# Fifteen variants of a helical minibinder against a prophage protein

The surface at stake here is a patch of strands and neighbouring loops on a prophage protein. Much of it is greasy, with prolines, leucines, isoleucines and an exposed phenylalanine, but acids and an arginine are scattered through it. The binder is a 93-residue bundle of short helices that lays its first, second and fifth helices over most of this patch.

Every structure and every binding effect below is computed; plausible as they may be, none has been measured, and whether any of these proteins really binds is unknown.

Target, prophage protein: MTTITKERIELFIKYPLENGLTRGEQMELARIALASLEREQIRHEHAKWSDSTFGCVGPIGPLKHLSKEALEAAAEPDDLSEWADMQFLLWDAQRRAGISDAEITAAMEDKLKINMKRQWPEPKDGEPRLHIKEPGNSPVTPDGWISCSERMPKKNQNVLISVNFDSDLVEPLICSARNTGSTFRRGQATIKPGNGIEQATHWMPLPEPPQQDGK

Starting binder: GDDPDDSPYVRYMKRYLRRNLNRLDRARRRMLARAAGGDEEAARKAAKYARIIAFLQAELAEAESGDRSQYLIDPHELSKLSPPELAAYLRNQ

Computed backbone of the complex, before any changes:
Amino acid sequence: MTTITKERIELFIKYPLENGLTRGEQMELARIALASLEREQIRHEHAKWSDSTFGCVGPIGPLKHLSKEALEAAAEPDDLSEWADMQFLLWDAQRRAGISDAEITAAMEDKLKINMKRQWPEPKDGEPRLHIKEPGNSPVTPDGWISCSERMPKKNQNVLISVNFDSDLVEPLICSARNTGSTFRRGQATIKPGNGIEQATHWMPLPEPPQQDGK
Amino acid sequence: GDDPDDSPYVRYMKRYLRRNLNRLDRARRRMLARAAGGDEEAARKAAKYARIIAFLQAELAEAESGDRSQYLIDPHELSKLSPPELAAYLRNQ
Repeated sequence: MTTITKERIELFIKYPLENGLTRGEQMELARIALASLEREQIRHEHAKWSDSTFGCVGPIGPLKHLSKEALEAAAEPDDLSEWADMQFLLWDAQRRAGISDAEITAAMEDKLKINMKRQWPEPKDGEPRLHIKEPGNSPVTPDGWISCSERMPKKNQNVLISVNFDSDLVEPLICSARNTGSTFRRGQATIKPGNGIEQATHWMPLPEPPQQDGK
Repeated sequence: GDDPDDSPYVRYMKRYLRRNLNRLDRARRRMLARAAGGDEEAARKAAKYARIIAFLQAELAEAESGDRSQYLIDPHELSKLSPPELAAYLRNQ
């Protein structure tokens, strides 16, 4: 039994009388269609459950959850339940971001071409694969945010902080603060650095105020 | 209320806080209804939302009281930017 090609299917669609499908080809297409319909049914049922359980939220929470789930799957790569959880989280994040399957397929085609042209280091099993970057690039974080877990600002430094609520309902709060040494102060509020609820995960330095006259 | 003299920073903060307080209040009420039916996970979610509501209410009171949090930003240049605009500006420096 031969594997039917995209080109063969396109010819049948365009000129069905001249390109009639064999019974074997019909059976192969039926099996492909059935698998697709079963997958879409599961995807749809999950979407309904996700809306009823989590409500009207964006994609950031599912994406953060997916990051945690990927580490769990890496620890247990033979566990199909970990793989299923990742697939559900990715589907849900994509749907909540408003990205269609056609849009992501086009983006994947473009990204594949780019990645195939890049240089990649010799792989090390169990480690992330990162492409080789242009020489001379500074090691600066892409978004300019500094993780509190990597480096804290100086005592009394004015900063912009990102406060996490560990909830899909609430985007992180971006606000100004002063580092008191081990905490951030905002008026009467004290905000701890960390990854917990109501804690600052990241910061950016704020410019110093302009100098007052005669100095 | 929306004070026409609010800086873009204060205006963004008030809008962010009010929007999320409304969203959290609706979600908390839904979770309390489920908890009344015996859903223990919903009870835990309701308690979590109540904690976040208290935090955001304190931040809203600070934003409405005036300028103390603004001492941390140069009012001539940076108070003209909302916090997300400020982050974008700093990233490009």

In the starting model, helix 1 of the binder runs past target residues Leu169 to Ser176, helix 2 covers Phe165, Asp166, Ile197 and Glu198, and helix 5 rests on Leu160, Ile174, Met204 and Pro207. This design is the first reference. A variant replaces it only if predicted to bind better.

## 1. Y16R and S82N

Problem: Tyr16 is on helix 1 of the binder and Ser82 is in a loop. Is the variant carrying Y16R and S82N a weaker or stronger partner for the target?

Solution: Weaker, the model predicts, so the reference stays. Tyr16 hydrogen-bonds to the backbone of target Glu171 and Leu173 and packs against both, and against Pro172. Arg16 instead forms a salt bridge with Glu171 and a hydrogen bond to the backbone of Pro172. Residue 82 has no steady contact either way. The new charge pair probably doesn't repay the lost aromatic packing, though the two mutations were not separated.

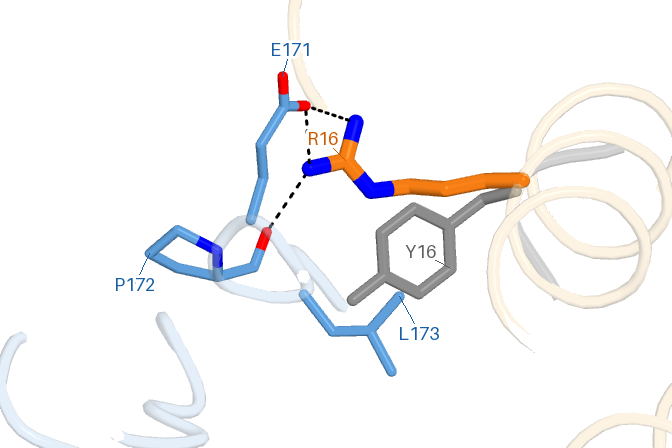
Y16R with target residues Glu171, Pro172 and Leu173; the old side chain is gray, the new one orange and the target blue. In every panel, a dashed line is a polar contact in that particular model; the description keeps to bonds found in a majority of the models.

## 2. R23Y, R34Y and L90D

Problem: Arg23 and Arg34 sit on helix 1, Leu90 on helix 5. Would R23Y, R34Y and L90D together likely compromise the hold of the binder on the target?

Solution: Yes, and severely, by the prediction; the reference is unchanged. In it, Arg23 pairs with target Glu171 and hydrogen-bonds to the backbone of Leu169, while Leu90 packs on Met204 and Pro207. Arg34 touches nothing steadily. The variant has no reliably modelled pose, so its new contacts can't be read. One likely problem is the charge of Asp90 in a greasy spot, but the blame can't be divided among the three.

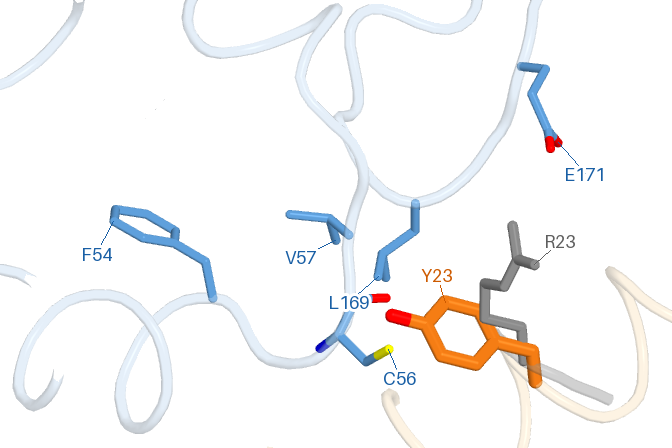
R23Y, laid onto the earlier design's pose, with target residues Phe54, Cys56, Val57, Leu169 and Glu171.

## 3. L24I

Problem: Leu24 is on helix 1, and L24I swaps one greasy side chain for another of the same size. Would the variant bind the target less well than the reference?

Solution: No, about as well, according to the model. The reference is kept. Both Leu24 and Ile24 pack on target Val170. Elsewhere, binder Asn20 gains a hydrogen bond to the backbone of Glu171 and Ile52 gains packing on Ile197, without a clear predicted benefit. Similar size and greasiness probably explain why the swap is tolerated.

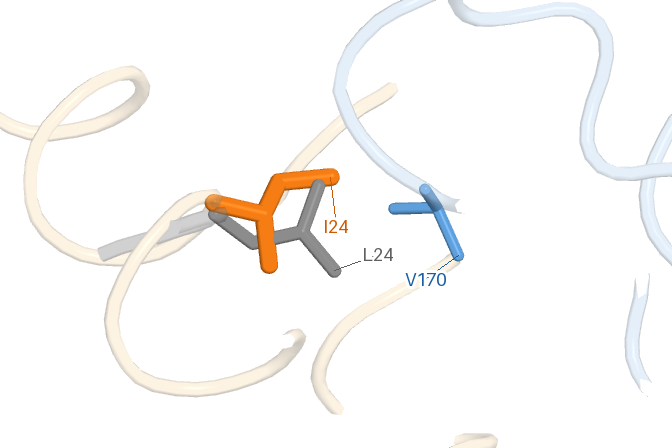
L24I with target residue Val170.

## 4. R23E and F55M

Problem: R23E reverses a charge on helix 1, and F55M replaces an aromatic ring on helix 2 with a flexible chain. Is this variant a weaker or stronger partner for the target?

Solution: Weaker, it appears from the prediction, and the reference stands. There, Arg23 has its salt bridge with target Glu171, and Phe55 packs on Phe165, Ile191 and Glu198. The variant's pose is too uncertain to say what replaces these contacts. An acid at position 23 would face the acid Glu171, a probable source of repulsion, but the share of F55M is unknown.

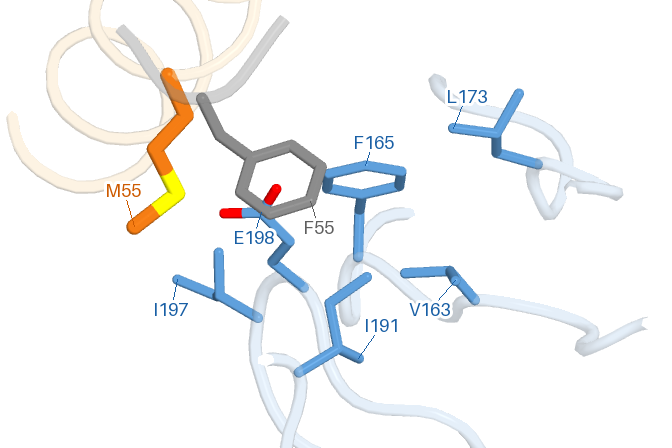
F55M with target residues Val163, Phe165, Leu173, Ile191, Ile197 and Glu198.

## 5. L72M

Problem: Leu72 is on the short helix 3. Would L72M likely compromise the hold of the binder on the target?

Solution: Unlikely; the predicted hold stays about the same, and so does the reference. Leu72 packs on target Ser176, Ala177 and Arg178, whereas Met72 makes no steady contact at all. Because this mutation was made alone, the inference is fairly direct: in the model, that packing contributes little.

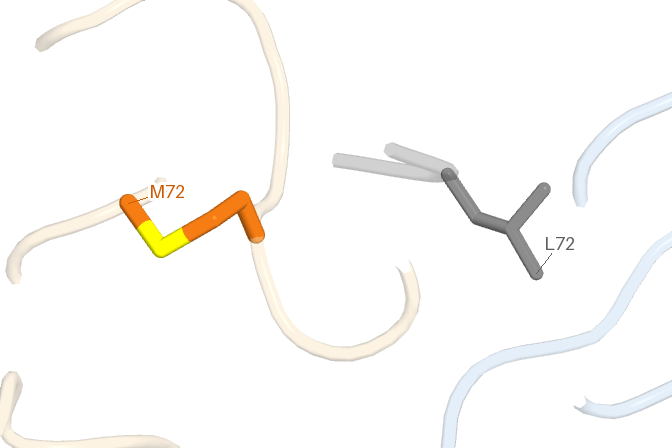
L72M, with no target residue close enough to be drawn.

## 6. R19K and L78A

Problem: R19K, on helix 1, exchanges one positive side chain for another. L78A, on helix 4, trims a greasy one. Would the variant bind the target less well than the reference?

Solution: No, about as well, if the prediction holds; the reference carries on. Lys19 keeps the salt bridge that Arg19 makes with target Glu171. Ala78 loses the packing of Leu78 on Pro207. Keeping the positive charge probably matters more at position 19 than the exact side chain, though small opposing effects could be hidden in the pair.

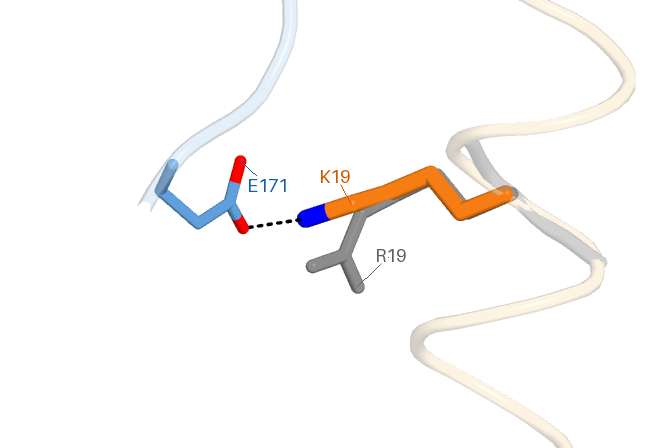
R19K with target residue Glu171.

## 7. N20F and L56I

Problem: N20F puts a large ring on helix 1 in place of a small polar group, and L56I reshapes a greasy side chain on helix 2. Is this variant a weaker or stronger partner for the target?

Solution: Weaker, in the model's estimate, leaving the reference in place. Asn20 packs on target Val170 and hydrogen-bonds to Glu171; Leu56 packs on Phe165. No trustworthy pose emerges for the variant. Phe20 can't make the side-chain hydrogen bond of Asn20, which may contribute, but nothing here separates the two mutations.

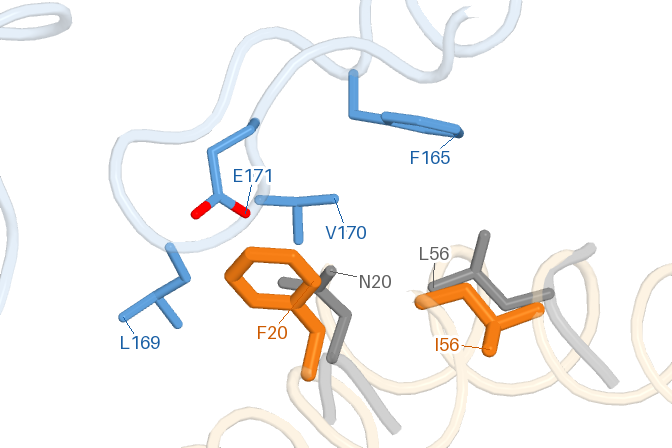
N20F and L56I, laid onto the earlier design's pose, with target residues Phe165, Leu169, Val170 and Glu171.

## 8. Y16L and L24Y

Problem: Both mutations are on helix 1. Y16L removes a tyrosine and L24Y adds one two turns along. Would the pair likely compromise the hold of the binder on the target?

Solution: Yes, with a large predicted loss, and the reference remains. Tyr16 joins packing on target Glu171, Pro172 and Leu173 to hydrogen bonds with the backbone of Glu171 and Leu173, while Leu24 packs on Val170. The variant's pose is not dependable. Leu16 could still pack but has no polar group for those hydrogen bonds, a plausible part of the loss; the bulkier Tyr24 may be another.

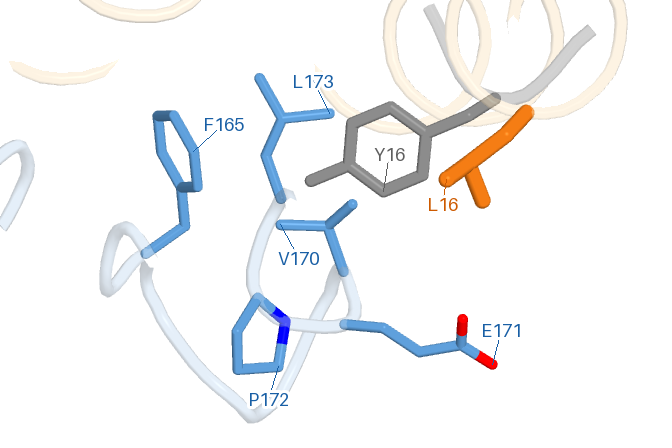
Y16L with target residues Phe165, Val170, Glu171, Pro172 and Leu173.

## 9. K45M and I73E

Problem: Lys45 is on helix 2 and Ile73 on helix 3. K45M removes a charge and I73E adds one. Would this variant bind the target less well than the reference?

Solution: No, it is predicted to bind better, and it becomes the new reference, with Met45 and Glu73 carried forward. The contacts don't say why. Residue 45 has no steady contact with the target before or after, and Ile73 merely grazes target Leu206, a touch that Glu73 gives up. Nor can the gain be assigned to either mutation.

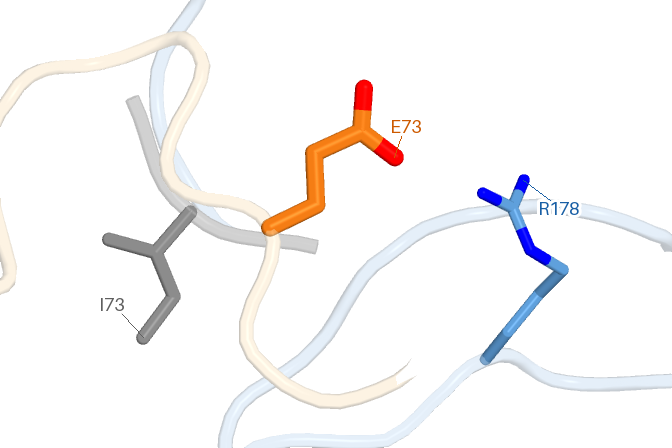
I73E with target residue Arg178.

## 10. Y71F

Problem: Tyr71 is on helix 3, and Y71F removes only its hydroxyl group. Is the variant a weaker or stronger partner for the target?

Solution: Stronger, the prediction suggests, so Phe71 joins Met45 and Glu73 in the new reference. Tyr71 lies only lightly against target Ser176 and Arg186; Phe71 packs more steadily on Ser176 and leaves Arg186. That firmer packing may help, but it is a small change and a thin explanation.

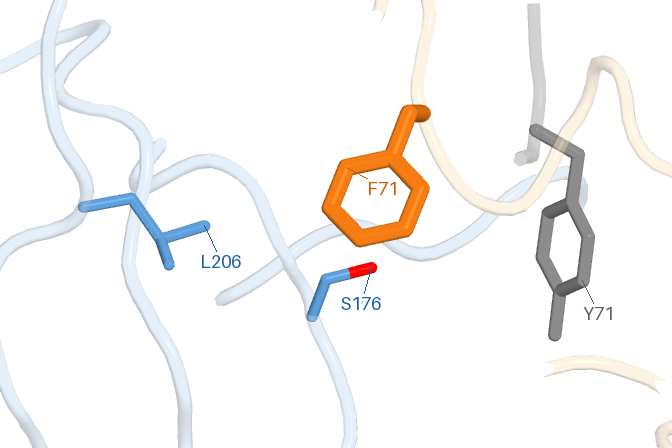
Y71F with target residues Ser176 and Leu206.

## 11. Y16K and H76L

Problem: Y16K gives helix 1 another positive charge, and H76L makes a helix 4 residue greasy. Would these mutations likely compromise the hold of the binder on the target?

Solution: Yes, a large loss is predicted, and the reference stays. Tyr16 packs on target Glu171 and Leu173 and hydrogen-bonds to the backbone of Glu171; Lys16 has only a salt bridge with Glu171. His76 packs on Pro207 and Pro210 and hydrogen-bonds to the backbone of Glu208, of which Leu76 keeps just the Pro207 packing. The whole pose also shifts. As with Y16R, a charge probably makes a poor substitute for the tyrosine, but H76L may share the blame.

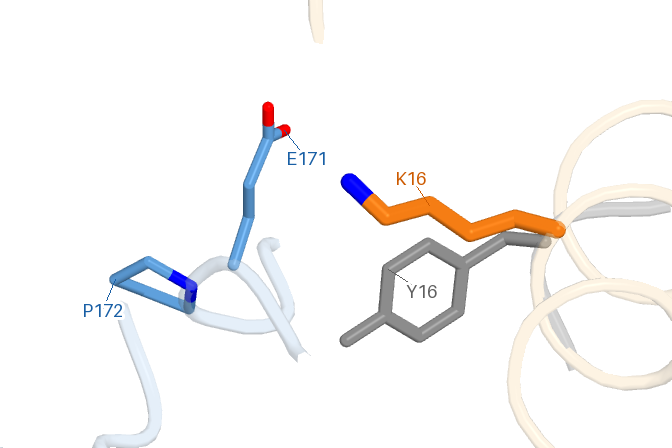
Y16K with target residues Glu171 and Pro172.

## 12. E59K

Problem: Glu59 is on helix 2, and E59K reverses its charge. Would the variant bind the target less well than the reference?

Solution: Yes, far less well by prediction, and the reference is retained. Glu59 forms a salt bridge with target Arg186, while Lys59 puts a second positive charge beside it. Binder Tyr9 gains packing and a hydrogen bond with Arg186, and Arg91 gains packing on Met204, but Pro75 loses Pro210 and Leu90 loses Leu160. With a single mutation, the likeliest reason is plain: attraction has become repulsion.

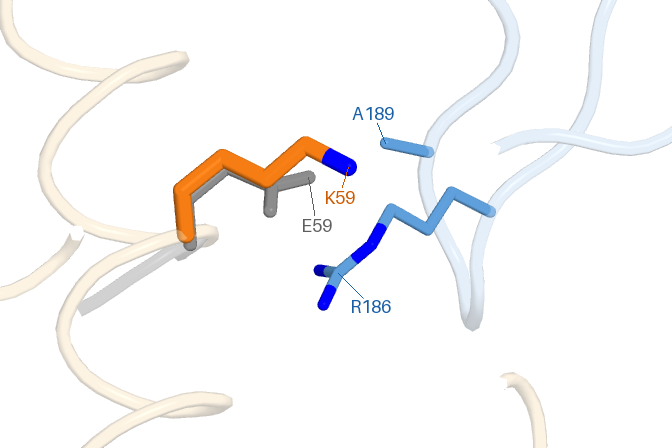
E59K with target residues Arg186 and Ala189.

## 13. Y49F, F55Y and R91E

Problem: On helix 2, Y49F removes a hydroxyl and F55Y adds one. On helix 5, R91E reverses a charge. Is this variant a weaker or stronger partner for the target?

Solution: Much weaker, as modelled, and the reference holds. Phe49 keeps the packing of Tyr49 on target Leu169. Tyr55 keeps Phe165 and Glu198 but not Ile191. Arg91 packs on Asp143 and hydrogen-bonds to its backbone; Glu91 packs on Asp143 and Met204 and hydrogen-bonds to Trp145. Binder Tyr12 and His76 gain contacts, while Pro75 and Leu90 each lose one. An acid beside Asp143 may be unfavourable, but the three mutations can't be told apart.

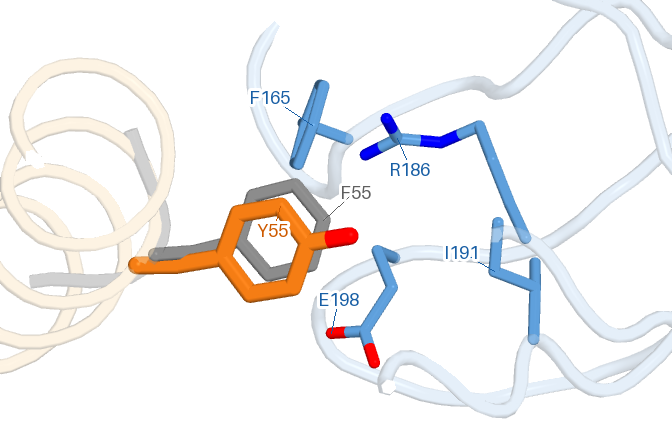
F55Y with target residues Phe165, Arg186, Ile191 and Glu198.

## 14. N20E, F71R and P83Y

Problem: N20E adds an acid to helix 1, F71R a base to helix 3, and P83Y a bulky ring to helix 5. Would the three likely compromise the hold of the binder on the target?

Solution: Yes, heavily, the model expects, so the reference persists. In it, Asn20 packs on target Val170, Phe71 on Ser176 and Pro83 on Ile174. The variant yields no pose firm enough to show what becomes of them. Glu20 would lie near the acid Glu171, one possible source of trouble among several.

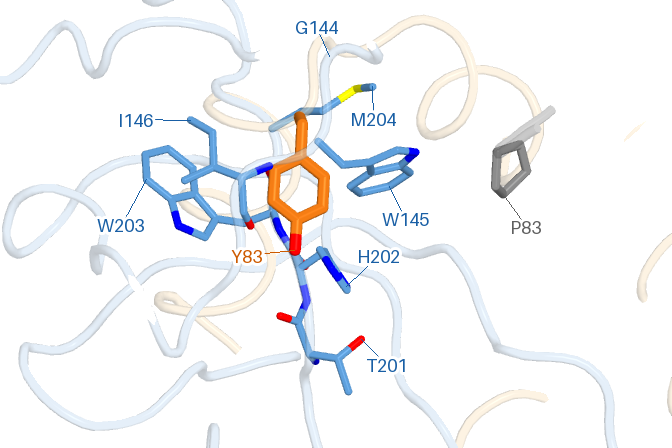
P83Y, laid onto the earlier design's pose, with target residues Gly144, Trp145, Ile146, Thr201, His202, Trp203 and Met204.

## 15. L17S, F55I and F71Y

Problem: L17S makes a helix 1 residue polar, F55I replaces a ring on helix 2 with a smaller greasy side chain, and F71Y restores the original tyrosine on helix 3. Would this variant bind the target less well than the reference?

Solution: No, better, by the prediction, and all three mutations are carried forward. Residue 17 has no steady target contact before or after. Ile55 keeps the packing of Phe55 on Phe165 and Glu198 but loses Ile191, and Tyr71 gives up Ser176. The pose shifts: binder Tyr12 now packs on Leu173 and hydrogen-bonds to the backbone of Ile174, and Ala87 reaches Trp145, while Arg51 and His76 lose contacts. The new Tyr12 contacts may help, but no single mutation earns the credit.

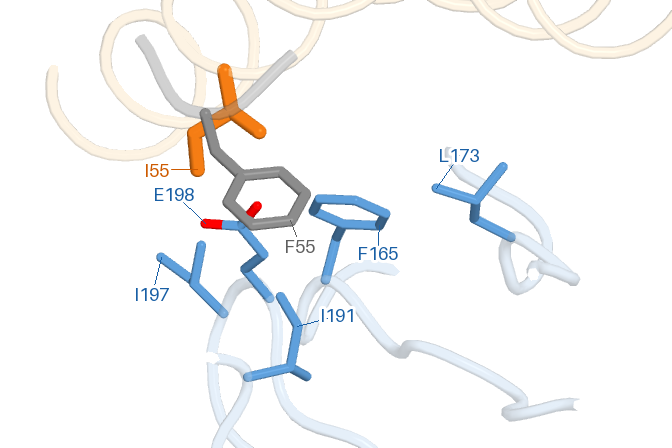
F55I with target residues Phe165, Leu173, Ile191, Ile197 and Glu198.

## The design that comes out ahead

The last variant is the best of the series, predicted to bind far better than the starting design. Since Tyr71 has returned, it differs from the start by four mutations: L17S, K45M, F55I and I73E.

Final binder: GDDPDDSPYVRYMKRYSRRNLNRLDRARRRMLARAAGGDEEAARMAAKYARIIAILQAELAEAESGDRSQYLEDPHELSKLSPPELAAYLRNQ

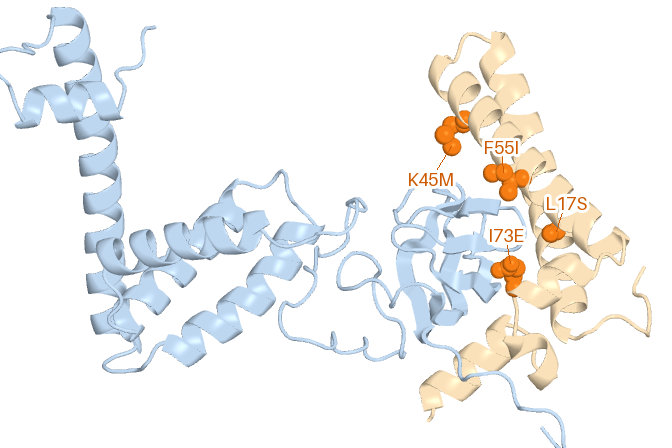
The whole final complex, with the target pale blue, the binder pale orange and the side chains that differ from the start as orange spheres.

## What this target wants from a binder

The predictions favor a tyrosine at binder position 16, where it both packs and hydrogen-bonds along target residues 171 to 173. Arginine, lysine and leucine all came out worse there, though always alongside another mutation.

Around Glu171, they favor positive charge. Lysine seems to serve as well as arginine at position 19, while both variants that lost Arg23 fared worse, again in company. Glu59 has the clearest case, since E59K was tested alone: opposite Arg186, the binder should be negative. Lys48, which pairs with Asp166, was never varied but fits the same pattern.

Greasy side chains suit Val170, Phe165 and the Met204 and Pro207 area, served by positions 24, 52, 55, 56 and 90. Leucine and isoleucine are interchangeable at 24, and position 55 accepts isoleucine in the best design. Methionine and tyrosine at 55 appeared only in losing combinations, so their own effects stay open.

Some positions look forgiving. L72M costs little despite its lost contacts, and L78A is tolerated beside R19K. Position 71 gives no firm rule, because both removing and restoring its hydroxyl accompanied predicted gains. Positions 17, 45 and 73 improved in combinations without contacts that explain it, a reminder that an interface map doesn't account for everything.

What the predictions advise against is matching charges across the interface, above all a positive one near Arg186, and, more tentatively, an acid near Glu171 or in the greasy pocket around position 90.